Editing a minibinder against a HEAT repeat protein

The binder covers a broad helical surface on a PBS lyase HEAT domain repeat-containing protein from the TACK group. Exposed aromatic and aliphatic side chains lie there among many acidic and a few basic ones. The binder, 77 residues long, meets this surface mainly with helices 1 and 4. All structures and outcomes here are model predictions, untested by experiment.

Target sequence: MLSPTMSTVNIPDEFDKIIKAMPLEERFLKLEEIFKTSKDESERWDAVWLAGEIPVEVGLKGPLFEKTTDLFAWVLKNDDNDVVRHEVCYQIAARNMRRIIPELAYAANYDPSPLVRHEATECLMIIRATDQIDAMKRSCQDENESVRNTAELVLKRMRRYKSKFNAESEWVSI

Starting binder sequence: MREDNEELKERLRALRREYVDALRSGNPSSWQAFIDGSREILEEMASRNPELARAMEEATPDNPTEVFVLLDQLLTA

Structure prediction before any mutation:
């Protein structure tokens, strides 16, 4: 009697189980619907993490990887909640979504939230966006002290990546 | 091995949520929650993969986002 139905009750654990049981294409479509229609930022935050599993399951390549990459670019540009946008920056870096590095760099400089600008600046370093040195330099002039301090560290680390070490080896050794 | 990683992945996501909520609210406990929670996950991974545990002991990033990304990638590899 207390068991929820598939269509009417979303408890956090049951929500995750329902989403994860879907075939990947259906799962993507459901998560896309959540980003575009849900007014609950906690649900959209969970959707960021659930969608970030799709790249892993398809081996970081192929049509569904590219669709998920496009979706995260859209969420980063359009979601009104800075914590949701913050977590998209994380997923871009964690899933090596290199095609949308320009969108990540734009967020690092121009997102209205210093929380997002800080995360995006760090994520440029993590994804090794060596073509975004100018964006990192702009972050050094950010109005927010925490963003400026992070950007200075990021530039120092990026110069090391370009000059000395395999990026994967240096990351593990740190 | 993968079933064990799935539990750790859920713990990582829960830890990330606590950390981000603390950042958003300006709560000064966010650093301590991160240290405690990431240590638990690292210890569990070390019990299952001694070579990984040794590598992680020698290289611990001092940036929370870097640590989260590292753990995430290792648990999903």
């Amino acid at each position: 009697m207390l068991s929820p139905t598939m269509s009417t009750v979303n408890i956090p654990d049951e929500f995750d189980k329902i989403i994860k049981a879907m075939p990947l294409e259906e799962r993507f479509l459901k998560l896309e619907e959540i980003f575009k229609t849900s007014k609950d930022e906690s649900e959209r935050w969970d959707a960021v993490w659930l969608a970030g599993e799709i790249p892993v399951e398809v081996g970081l390549k192929g049509p569904l990887f590219e669709k998920t990459t496009d979706l995260f670019a859209w969420v980063l540009k359009n979601d009104d909640n800075d914590v949701v946008r913050h977590e998209v920056c994380y997923q871009i870096a964690a899933r090596n979504m290199r095609r949308i590095i320009p969108e990540l760099a734009y967020a690092a400089n121009y997102d209205p939230s210093p929380l997002v600008r800080h995360e995006a600046t760090e994520c440029l370093m993590i994804i090794r966006a060596t073509d975004q040195i100018d964006a990192m330099k702009r972050s050094c002039q950010d109005e927010n002290e925490s963003v400026r301090n992070t950007a200075e560290l990021v530039l120092k680390r990026m110069r090391r990546y370009k000059s000395k070490f395999n990026a994967e080896s240096e990351w593990v050794s740190i | 091995m993968r079933e064990d990683n799935e539990e750790l992945k859920e713990r990582l996501r829960a830890l990330r949520r606590e950390y981000v909520d603390a950042l958003r609210s300006g709560n000064p406990s966010s650093w301590q929650a991160f240290i405690d929670g990431s240590r638990e996950i690292l210890e569990e991974m070390a019990s299952r993969n001694p070579e990984l545990a040794r590598a992680m002991e020698e290289a611990t990033p001092d940036n929370p986002t870097e640590v989260f990304v590292l753990l995430d990638q290792l648990l999903t590899a």

Each variant is built on the best design so far and compared with it. Edits always refer to binder residues.

1. R17->K + T65->S. By the model, this variant is far less likely to bind. In the starting design, helix 1's R17 hydrogen-bonds to target S42 and rests on target W45, while helix 4's T65 hydrogen-bonds to target E119 and E122 and touches I126. The variant has no reliable placement, so its contacts cannot be read and neither edit can be singled out. The starting design stays.

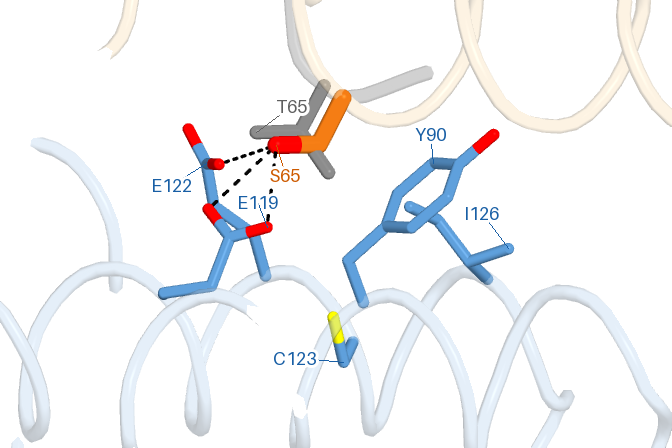
T65->S near target E119, E122 and I126, with the old side chain gray, the new one orange and target residues blue. Only one of the repeated predictions is pictured each time, with dashes for its possible hydrogen bonds; the text follows the consensus of the predictions, so the two can differ.

2. T60->G + L70->I. The model rates binding less likely. Loop residue 60, previously without a stable contact, gains a backbone hydrogen bond to target R157 as glycine. On helix 4, I70 touches target W171 just as leucine did. These contacts do not explain the decline, and both edits are dropped.

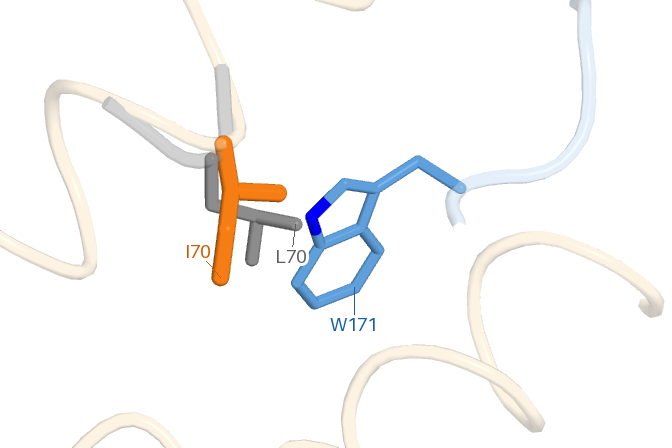
L70->I beside target W171.

3. L70->Y + D72->M. Predicted binding becomes much less likely. Y70 lies against target I174 instead of W171. On helix 4, D72 had a hydrogen bond to target Y90 and a salt bridge with R95; methionine instead touches target Q91 and A94 and makes a backbone hydrogen bond to R95. The binder shifts, and its R16 loses a salt bridge with target E119. Removing a well-paired carboxylate is a plausible cause, though the tyrosine may contribute. Neither edit is kept.

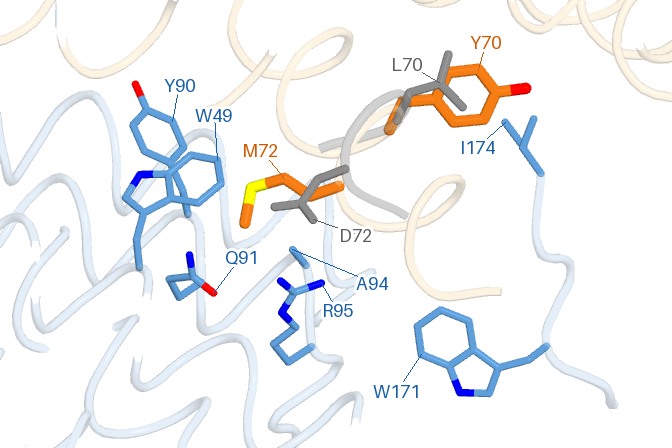
D72->M + L70->Y with target Y90, A94, R95, W171 and I174.

4. L70->I + Q73->W. This pair is far less likely to bind, according to the model. I70 still touches target W171. Helix 4's Q73 gives up its hydrogen bond to the backbone of target A94, and the tryptophan lies against target L60 in an altered pose. The large ring may be hard to accommodate, but L70->I was also in losing variant 2. The starting design remains the best so far.

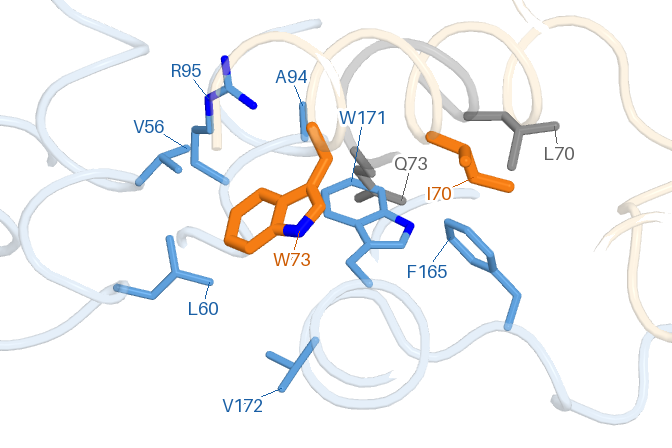
Q73->W + L70->I near target L60, A94 and W171.

5. E10->D + N63->Q. The model finds this variant more likely to bind. On helix 1, E10 only grazed target K20, whereas D10 forms a salt bridge with it. In the loop, N63 had marginal contact with target E122, and the longer glutamine settles against E122 and L153. Binder residues 65 and 66 also gain backbone hydrogen bonds to target E122, although T65 loses its earlier hydrogen bond there. Either edit could be helping, and both carry forward.

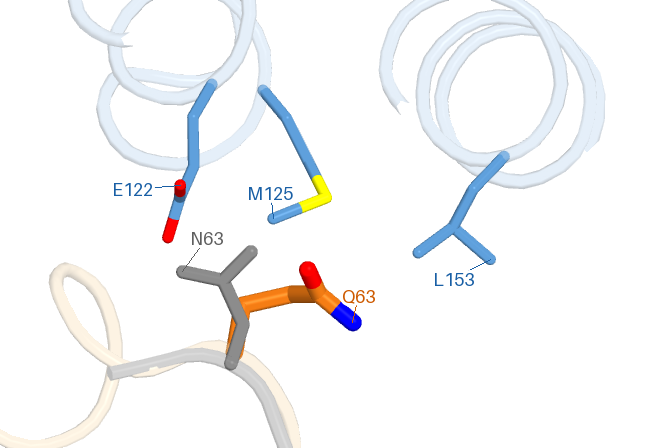
N63->Q beside target E122, M125 and L153.

6. R24->H + T65->R. The modelled chance of binding falls sharply. Helix 1's residue 24 stays against target V83, but its salt bridge with target D82 becomes a hydrogen bond. R65 pairs with target E122 while giving up threonine's hydrogen bond to E119. The binder moves, and its Q63 and E66 lose contacts with target E122. Arginine suits the local charge but is probably too long for this spot. The best design so far is unchanged.

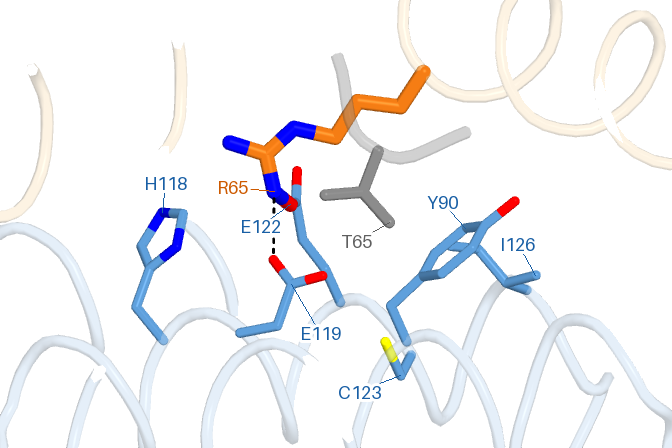
T65->R among target Y90, E119, E122 and I126.

7. R17->L + L70->W. Binding is much less likely by the model. L17 still rests on target W45 but cannot replace arginine's hydrogen bond to S42. L70 was only brushing target I174, and tryptophan finds no lasting contact. Both variants that replace R17 fare badly, suggesting that its long polar side chain matters, though each includes another edit. The pair is discarded.

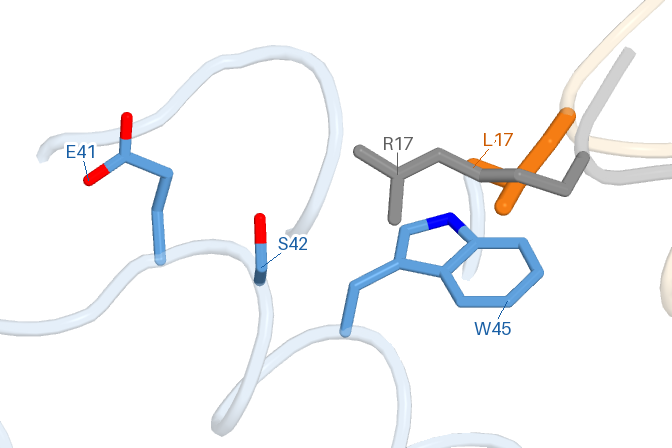
R17->L near target S42 and W45.

8. E6->R + T76->D. The result is more likely to bind, in the model's estimate. Residue 6 on helix 1 has no consistent contact before or after. At the end of helix 4, D76 keeps threonine's contact with target V56 and adds a salt bridge with R95, despite lying near the like-charged target E53. That bridge is the most visible explanation, but R6 could also help by complementing a largely acidic surface. Both edits join the best design so far.

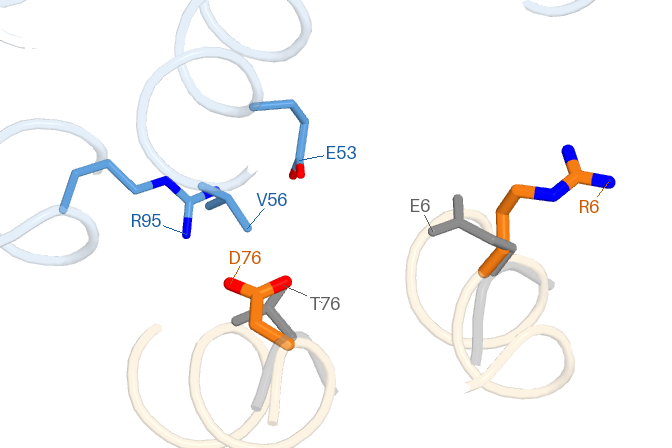
T76->D + E6->R with target E53, V56 and R95.

9. R16->E + E66->P. The model makes binding far less likely. Helix 1's R16 had rested on target W49 and Y90 while forming salt bridges with E87 and E119. Helix 4's E66 had paired with target R157 and made a backbone hydrogen bond to E122. The variant cannot be placed with confidence. Glutamate would be expected to repel arginine's former partners, and proline has neither a charge nor a backbone NH, so either edit could be responsible. Neither is retained.

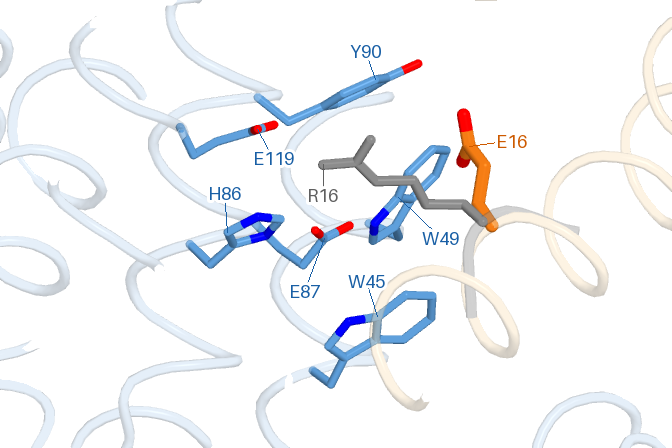
R16->E near target W49, E87, Y90 and E119, with the variant laid onto the earlier design's pose.

10. R13->V + V69->F. This variant is much less likely to bind, by the model. R13 on helix 1 had formed salt bridges with target D16 and D46 and lain against W45 and W49. V69 on helix 4 had nestled among target Y90, A94 and I126. No dependable pose emerges. Valine lacks arginine's reach and charge, while phenylalanine may crowd its site. Both edits are left behind.

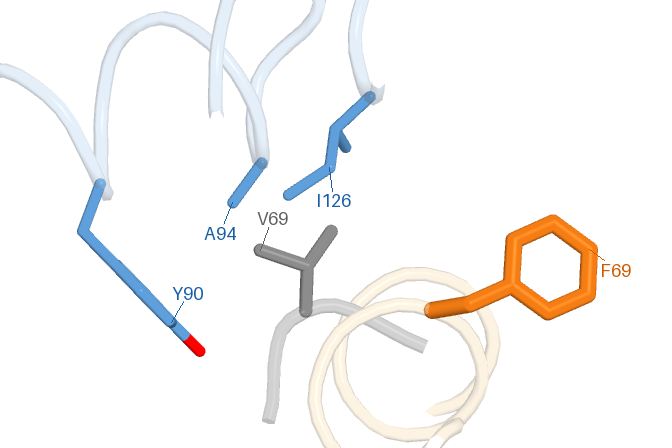
V69->F near target Y90, A94 and I126, with the variant laid onto the earlier design's pose.

11. D62->E + V69->F. The predicted likelihood of binding drops steeply. Loop residue 62 trades its salt bridge with target R157 for a backbone hydrogen bond to H118. F69 touches the same residues as valine, but binder E66 loses target I126, and binder Q73 loses its hydrogen bond to target A94. Together with variant 10, this suggests that the ring is too bulky, although the lost salt bridge may also count. Variant 8 remains the best so far.

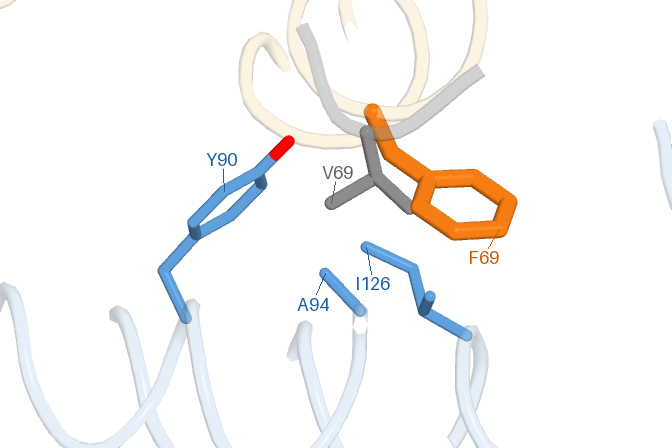
V69->F among target Y90, A94 and I126.

12. D36->E + M45->L + M56->Y + T65->S. By the model, binding becomes more likely. Residues 36 and 45 on helix 2 and 56 on helix 3 have no regular target contact in either form. S65 keeps the hydrogen bond to target E119 and the backbone bond to E122, while no longer touching I126. The contacts offer no clear reason for the gain, which might come from within the binder's fold. Serine is tolerated here, which casts more suspicion on R17->K in variant 1, though the background differs. All four edits carry forward.

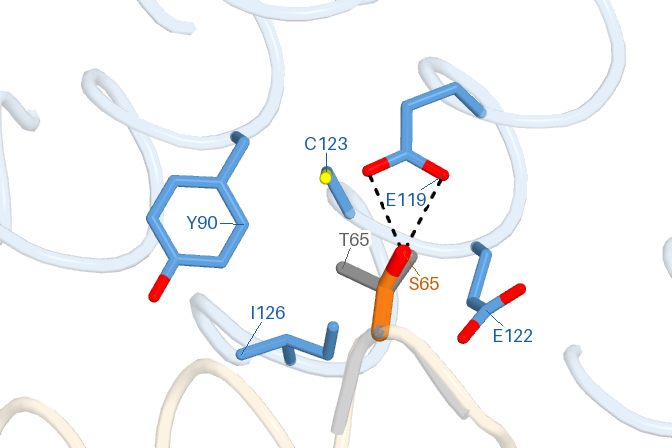
T65->S beside target E119, E122 and I126.

13. R24->K + N27->D. The model sees about the same chance of binding. K24 stays against target V83 and forms a salt bridge with D82, while loop residue 27 makes no stable contact either way. Position 24 appears to accept either long basic side chain. The edits are not adopted.

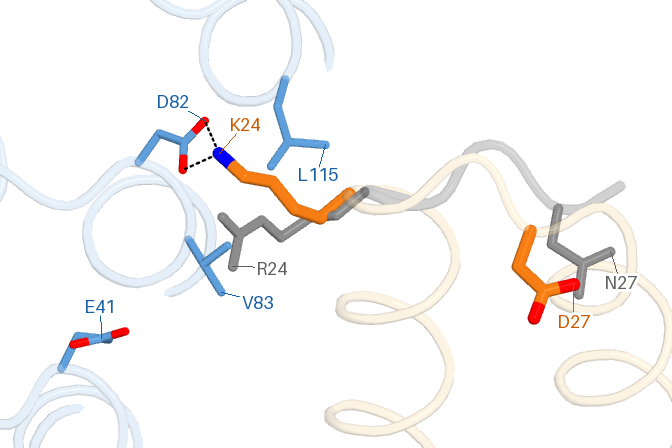
R24->K + N27->D with target D82, V83 and L115.

14. A14->E + D21->R. Predicted binding is essentially unchanged. Neither helix 1 position holds a target contact before or after, which probably explains the tolerance. Binder R16 gains contact with target W45, and R17 loses its hydrogen bond to target S42, so that bond alone seems not to account for arginine's apparent value at 17. The best design so far stands.

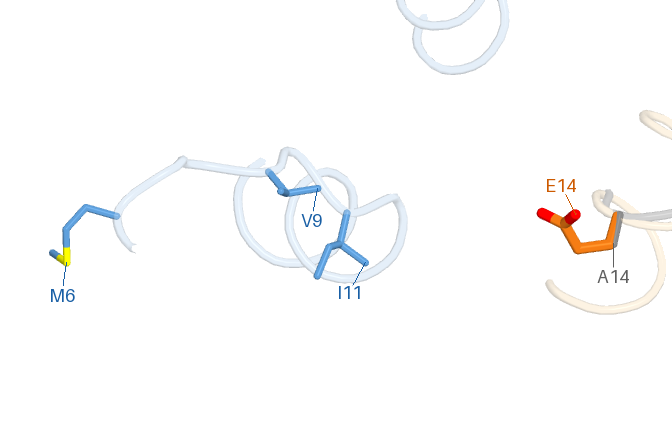
A14->E with target M6, V9 and I11.

15. K9->R + R16->E + Q32->A + E66->W. The model judges this variant far less likely to bind. Helix 1's residue 9 loses its salt bridge with target E53, instead lying against E53 and W49. E16 loses the bridges to target E87 and E119 and puts a negative charge beside E87. Residue 32 on helix 2 stays off the interface. W66 touches target M125, I126 and R157 but cannot form glutamate's salt bridge. As in variant 9, broken charge pairs are the likely cost, with positions 16 and 66 again changed together. None of these edits is kept.

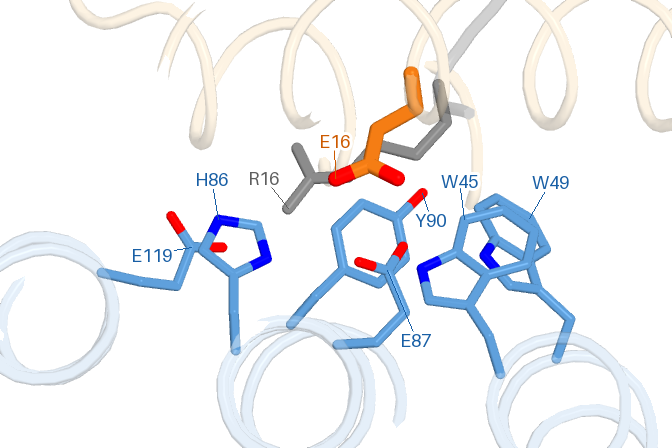
R16->E among target W49, E87, Y90 and E119.

The best design overall is variant 12, carrying E6->R + E10->D + D36->E + M45->L + M56->Y + N63->Q + T65->S + T76->D. By the model, it is far more likely to bind than the starting design, and its interface is confidently predicted.

Final binder sequence: MREDNRELKDRLRALRREYVDALRSGNPSSWQAFIEGSREILEELASRNPELARAYEEATPDQPSEVFVLLDQLLDA

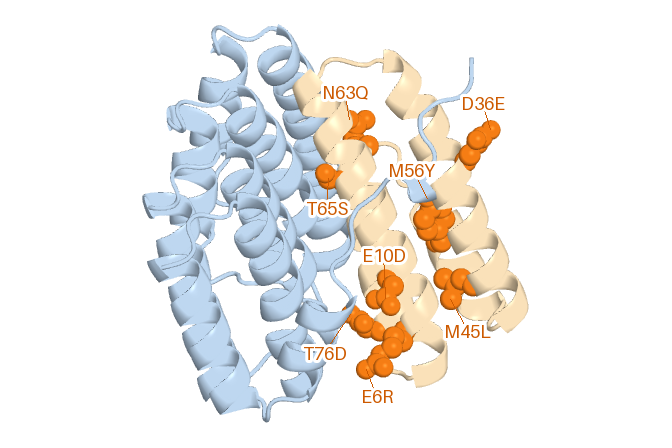
The whole final complex, with the target pale blue, the binder pale orange and side chains that differ from the start as orange spheres.

Since no edit was tried alone, the preferences at each position are inferences. On binder helix 1, the predictions favor arginine at 13, 16 and 17, lying against target W45, W49 and Y90, with R13 and R16 also reaching target carboxylates. They favor K9 opposite target E53 and D10 opposite target K20, and accept arginine or lysine at 24. Binder V20 and L23, never varied, cover target V83 and L115.

In the loop and helix 4, the predictions favor acidic residues facing the target's arginines: 62 and 66 toward R157, and 72 and 76 toward R95. They also favor Q63 against target E122 and L153, a small hydroxyl side chain at 65 for target E119, compact V69 beside F68 at target Y90, and Q73 for the backbone of target A94. The changes to avoid, on these predictions, are reversing the charge at 16, removing it at 13, 66 or 72, replacing R17, and adding bulk at 65, 69, 70 or 73.